# Reshaping a minibinder against a Dysgonomonas cupin

The surface this minibinder covers is a patch of strands and adjoining loops on a cupin domain-containing protein from Dysgonomonas. It mixes aliphatic and aromatic side chains with exposed glycines and a few polar and charged groups. All structures and binding outcomes here are computed, not measured.

Target sequence, possibly one domain of the protein: MDKISSKPFFISNQEPVYTIDKGVTRQFIGYTNDLMTVKVMFEKGAIGYLHKHVHTQSAYIAAGKFEVMINGETKVLIAGDGFLAESNIEHGVVCLESGIIIDTFTPIRKDFYETIKE

Starting binder, 93 residues: SPPPLSQVIVPSKDKPVDAKKYLKAMKAAAQIKKMLESGKLDLKGFPKEDFKLVQKSPDQYDLVAKDGTLKVEMTVAKELRGRMKKLAALMKQ

Here is the predicted structure of the unmutated complex.
Amino acid sequence: MDKISSKPFFISNQEPVYTIDKGVTRQFIGYTNDLMTVKVMFEKGAIGYLHKHVHTQSAYIAAGKFEVMINGETKVLIAGDGFLAESNIEHGVVCLESGIIIDTFTPIRKDFYETIKE
Amino acid sequence: SPPPLSQVIVPSKDKPVDAKKYLKAMKAAAQIKKMLESGKLDLKGFPKEDFKLVQKSPDQYDLVAKDGTLKVEMTVAKELRGRMKKLAALMKQ
Repeated sequence: MDKISSKPFFISNQEPVYTIDKGVTRQFIGYTNDLMTVKVMFEKGAIGYLHKHVHTQSAYIAAGKFEVMINGETKVLIAGDGFLAESNIEHGVVCLESGIIIDTFTPIRKDFYETIKE
Repeated sequence: SPPPLSQVIVPSKDKPVDAKKYLKAMKAAAQIKKMLESGKLDLKGFPKEDFKLVQKSPDQYDLVAKDGTLKVEMTVAKELRGRMKKLAALMKQ
């Protein structure tokens, strides 16, 4: 696998914003082959559909309010809260109030990386 | 510890699902998991008006939205089959 590395600083108003789905956009905070951190912006009513992946995901709610499902259990999370989806644990979110989730994955989400232009 | 239950929410390709319906599906799926794990098959507050539970095989059930917008596909471990069958019967009443 080729070595992958983002630049060391993330300046939010200078970085590209990628449309992911209706009411869901993403910016890449930083990554290497070992991990990736992304900022995901959700409009009220946007859905992060239930899914699973081999990557372990640690998530932090930076703003807003979300109903989060992890392995068949749901909770409402607000700014300052977070969740852990271990490898292949089903998870999904519904945005209740417009907000921001900071996701870190290990290893890198190569599928996300491949969406980067340039 | 309780045997695993796998759940996947599958939106319809033909009908858009909104956040309100998706949230109901997530909560309904969570309630089913809790009932199966505890053995307390209490349908209080379960959205029976919006969903029906359909057995596909001994270990495969779908929680189907009556408006056709989505379903929750569920795979039930052998140890939970009896409880799931009882739950499905209760939902038909």

The binder's first helix lays A19, Y22, L23, M26 and K33 against the target, and its first strand contributes Q7, I9 and P11. Each candidate makes one swap in the incumbent, the best design so far, and is compared with it.

## K33R

Our calculations indicate that K33R disfavors complex formation. The binder's lysine rests against target N71 and G72, while the arginine variant yields no reliable docked structure. The charge is conserved, so the bulkier guanidinium may be the difficulty.

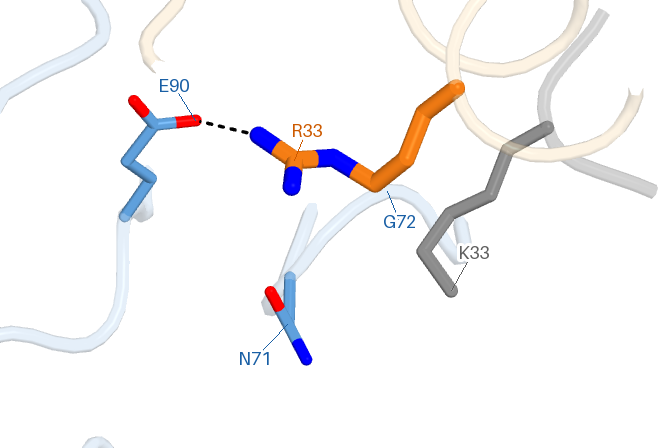
Close-up of K33R with target N71, G72 and E90, showing the old side chain in gray, the new one in orange and target residues in blue. The close-ups each come from a single predicted structure, whose polar contacts are dashed; the text goes by what most predictions agree on, which may be fewer bonds.

## K27M

The K27M variant, modelled with the target, is seemingly no different as a binder. On the first helix, lysine only grazes target E67, and methionine leans on target T74 instead. The exchange looks even, and the incumbent stays.

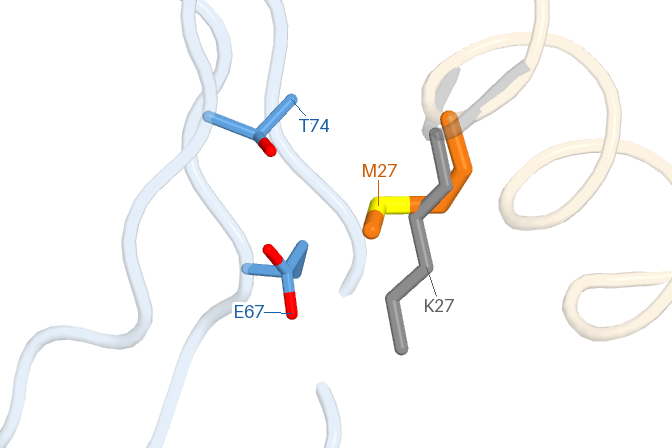
K27M beside target E67 and T74.

## A19W

With A19W in place, the binder is predicted to outbind the incumbent. Alanine, early in the helix, reaches only target G45, whereas tryptophan spreads across K44, G45, I47 and V94. Glycine leaves room for a broad ring, which probably buries the nonpolar surface around it. The swap is carried forward.

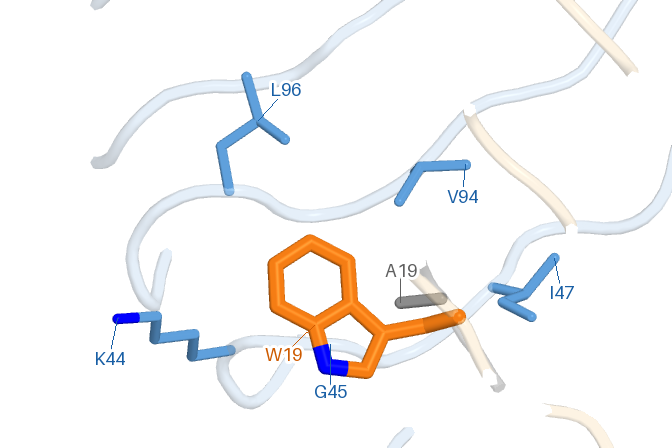
A19W with target K44, G45, I47, V94 and L96.

## K27N

The calculations count K27N against complex formation. Where lysine skims target E67, asparagine hydrogen-bonds to E67 and T74, and binder V17 gains contact with target Y49. These additions do not explain the loss, though hydrogen bonds may barely repay the cost of displacing water.

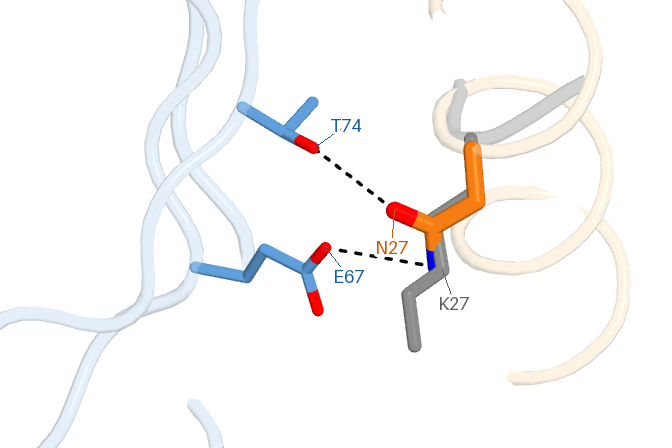
K27N near target E67 and T74.

## L23K

Modelled with the target, L23K seems a far weaker binder. Leucine sits on the helix face against target E67 and V94, and with lysine the complex cannot be placed with confidence. Despite the nearby glutamate, a charge is presumably a poor substitute for leucine's nonpolar fit.

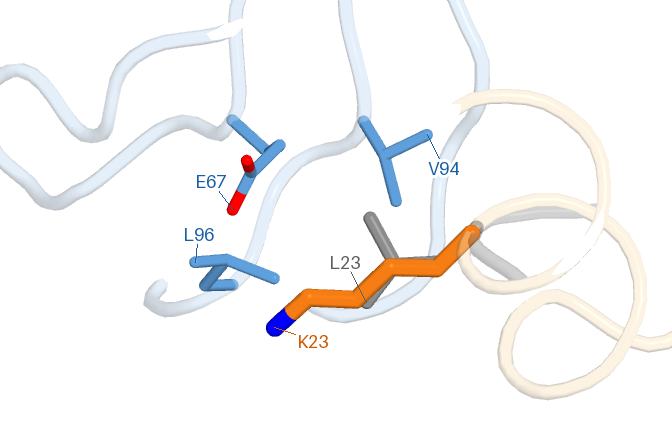
The L23K variant laid onto the earlier design's pose, with target E67, V94 and L96.

## M26L

With M26L, the binder is expected to underperform the incumbent. From the next helical turn, methionine spans target E67, M69, T74 and V94, but leucine keeps only M69. Both are hydrophobic, so methionine's reach and flexibility probably matter.

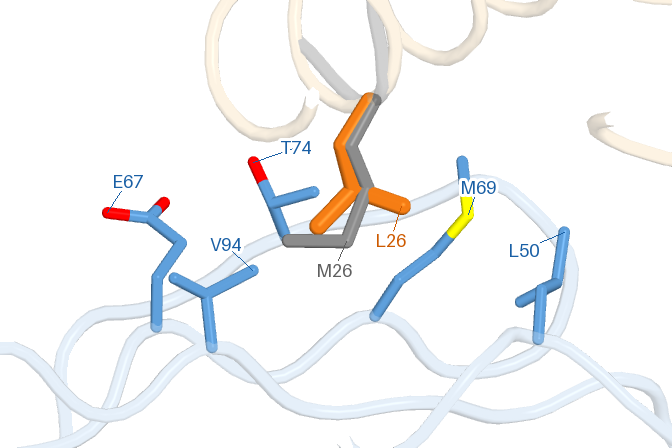
M26L among target L50, E67, M69, T74 and V94.

## Q7F

Our calculations indicate that Q7F favors complex formation. This strand position trades a backbone hydrogen bond with target E90 for packing against L50, M69 and G72, while binder K33 loses touch with target N71. Covering the leucine and methionine with a ring apparently outweighs both losses. F7 joins W19 in the incumbent.

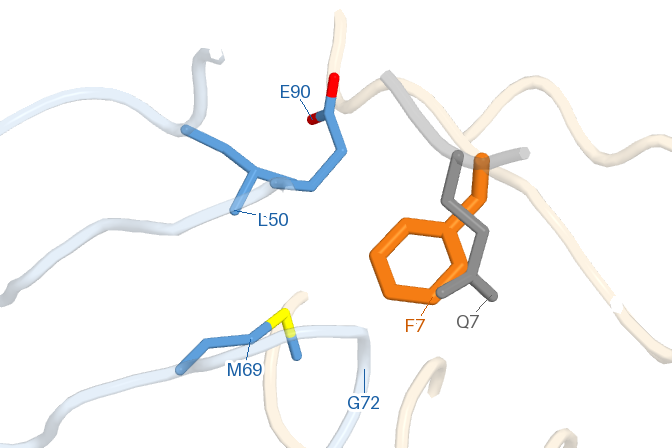
Q7F with target L50, M69, G72 and E90.

## K27R

The modelled K27R variant is seemingly a stronger binder. In this incumbent, lysine lies against target E67, and arginine keeps that contact while adding a salt bridge. Its longer reach and forked tip may meet the carboxylate more readily. R27 is retained.

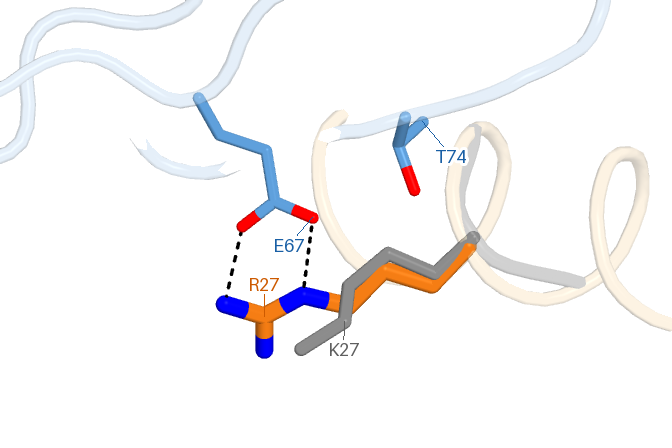
K27R alongside target E67 and T74.

## T69S

With T69S in place, the binder is predicted to match the incumbent. Neither threonine nor serine in this binder loop makes lasting contact with the target, so losing a methyl group plausibly matters little. The incumbent stands.

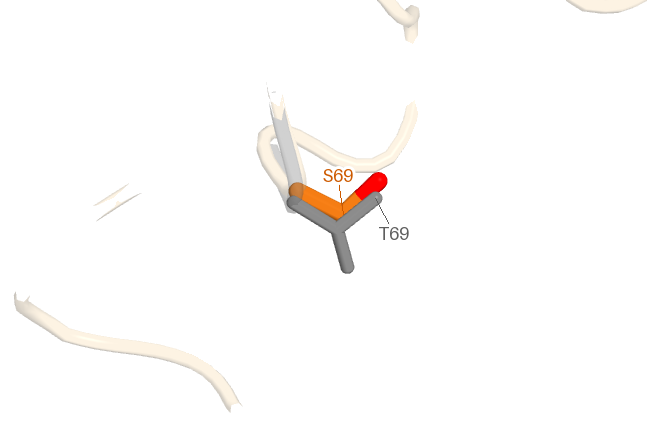
T69S, with no target residue close enough to draw.

## L23N

By our calculations, L23N strongly disfavors complex formation. Leucine's contacts with target E67 and V94 give way to an uncertain docking arrangement. Asparagine is close to leucine in size but polar, which suggests that the valine needs a nonpolar partner.

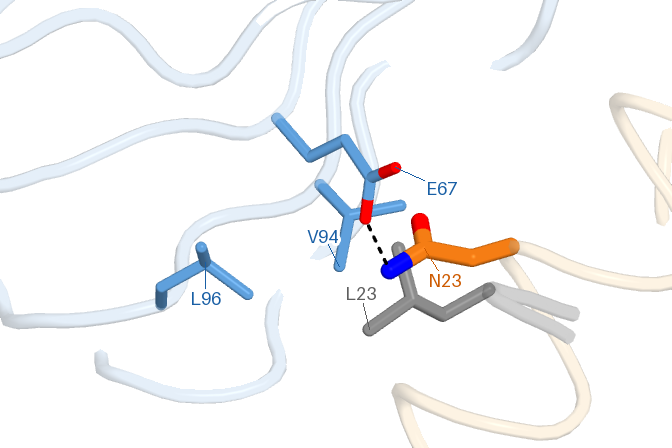
L23N with target E67, V94 and L96.

## W19S

In the model, W19S looks like a weaker binder. Serine keeps target G45 and I47 but lets go of K44 and V94, and binder Y22 and M26 also lose V94. The tryptophan may therefore help seat the helix as well as cover its own patch.

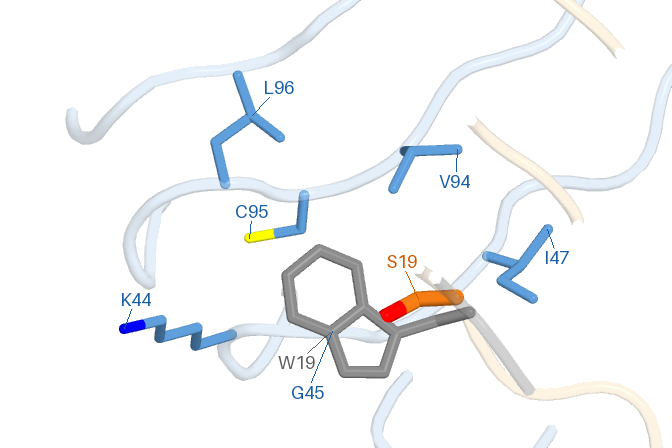
W19S facing target K44, G45, I47, V94, C95 and L96.

## L23F

Carrying L23F, the binder is expected to fall far short of the incumbent. Leucine fits against target E67 and V94, but phenylalanine produces no trustworthy complex. Hydrophobicity alone seems insufficient, and the ring is probably too large or rigid for this space.

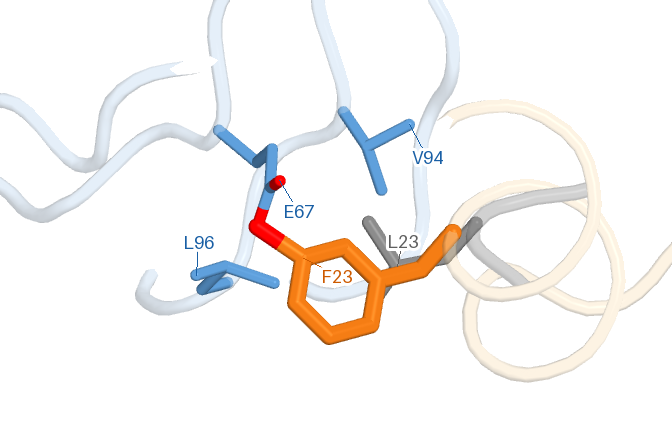
L23F next to target E67, V94 and L96.

## V8A

Our calculations find V8A neutral toward complex formation. Valine on the binder's strand has no persistent target contact, and alanine merely brushes target L50. This side chain seems to contribute little, and the incumbent is unchanged.

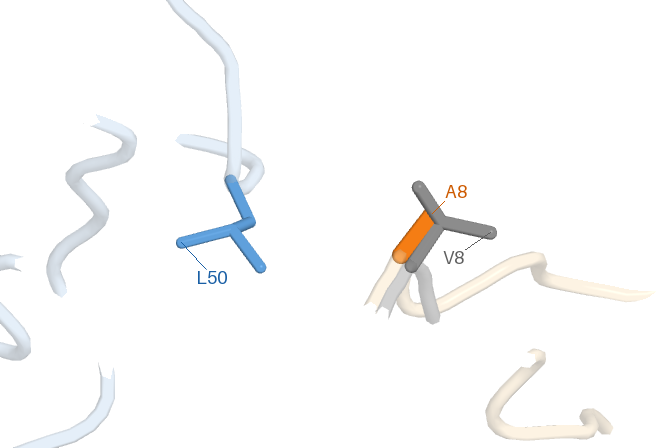
V8A near target L50.

## Y22Q

The Y22Q variant is modelled as a much weaker binder. From the helix, tyrosine packs against target I47, Y49 and V94 and hydrogen-bonds to the backbone of L50. With glutamine, no dependable binding mode emerges. An amide can hydrogen-bond too, but likely cannot replace the ring's packing or reach.

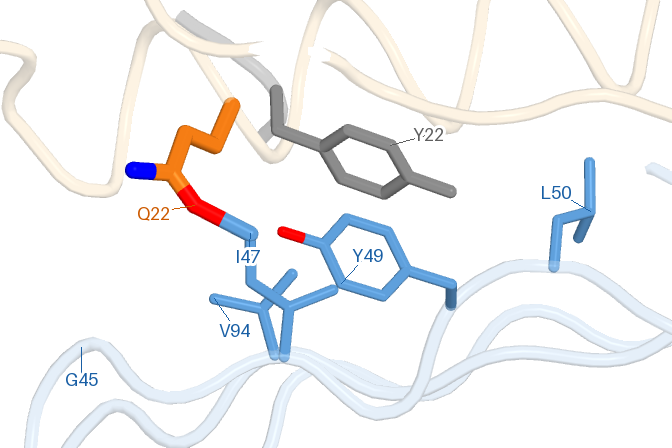
Y22Q with target G45, I47, Y49, L50 and V94.

## F7Q

With F7Q restoring the starting residue, the binder is predicted to trail the incumbent. Phenylalanine's packing against target L50, M69 and G72 dwindles to glancing contacts with L50, G72 and E90. The ring's advantage thus seems to persist with binder R27 present.

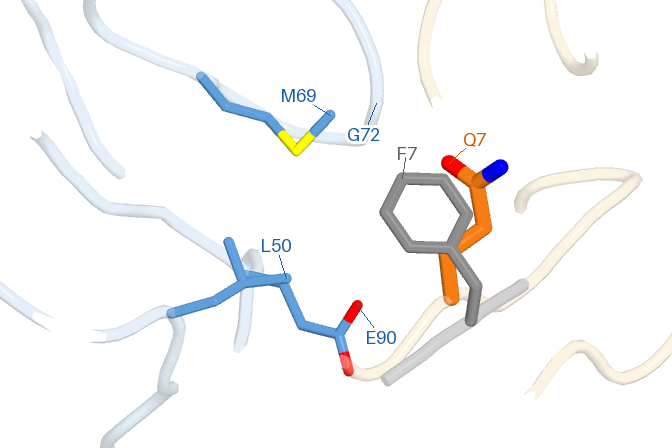
F7Q among target L50, M69, G72 and E90.

## V17L

The calculations suggest that V17L leaves complex formation about the same. In the loop before the helix, valine touches target Y49, and leucine extends to I47 as well. The extra contact brings no evident gain, so valine stays.

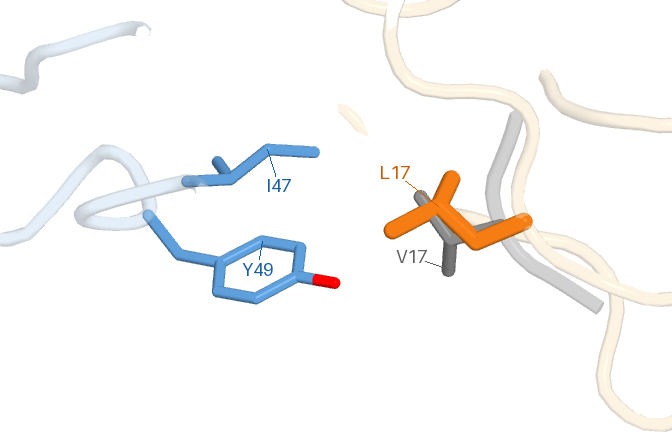
V17L beside target I47 and Y49.

## P11E

Modelled in the complex, P11E is seemingly a weaker binder. Proline on the strand hardly meets target Y49, whereas glutamate packs against it and forms a hydrogen bond. Binder V17, however, loses its own contact with that tyrosine. This loss, or the removal of proline's backbone restraint, may outweigh the new bond.

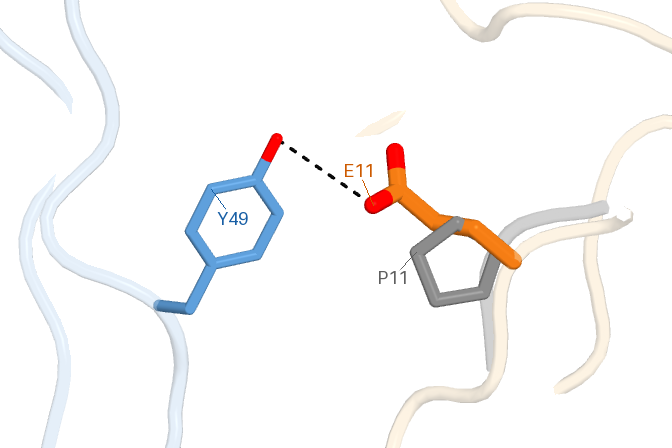
P11E with target Y49.

## W19D

With W19D in place, the binder is predicted to perform far below the incumbent. Tryptophan's cover over target K44, G45, I47 and V94 is removed, and the model finds no convincing placement. Even with that lysine nearby, a short carboxylate probably suits this largely nonpolar patch poorly.

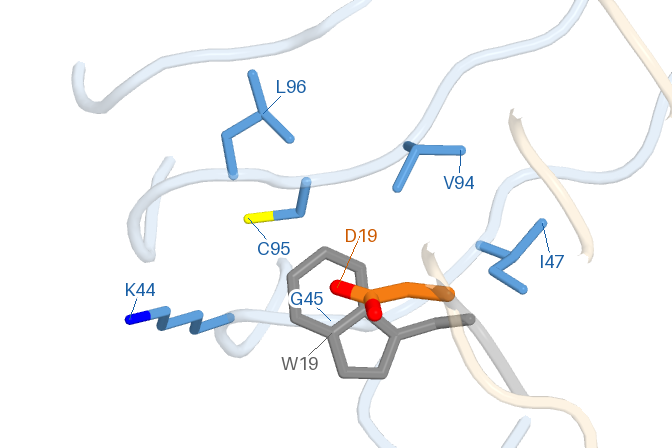
W19D against target K44, G45, I47, V94, C95 and L96.

## The resulting design

The best design carries Q7F+A19W+K27R. It is predicted to bind far better than the start, with a confidently modelled interface.

Final sequence: SPPPLSFVIVPSKDKPVDWKKYLKAMRAAAQIKKMLESGKLDLKGFPKEDFKLVQKSPDQYDLVAKDGTLKVEMTVAKELRGRMKKLAALMKQ

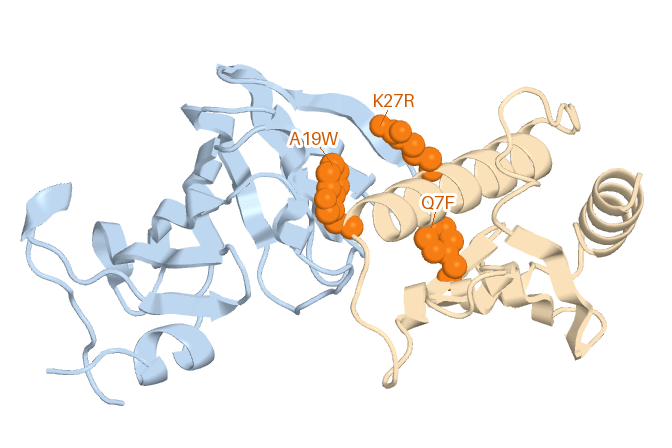
The whole final complex, with the target in pale blue, the binder in pale orange and side chains that differ from the start as orange spheres.

## What this target wants

The predictions favor a helix with closely fitted, mostly nonpolar side chains around target V94. Binder position 19 does best with a broad tryptophan over target G45 and I47. Y22 supplies both a ring and a hydrogen bond to the target backbone, L23 a compact aliphatic fit, and M26 flexible reach to target M69 and V94.

Around that core, the models prefer phenylalanine at binder position 7, covering target L50 and M69, and arginine at 27, paired with target E67. Lysine fares better than arginine at binder position 33. Binder I9 and V17 add packing against target L50 and Y49 respectively, and conservative swaps at binder positions 8, 17 and 69 make little difference.

The predictions argue against polar or charged replacements at binder positions 7, 19, 22 and 23, a ring at 23, and leucine at 26. They also caution against trusting an added hydrogen bond, since binder N27 and E11 each gain such bonding yet are predicted to bind less well.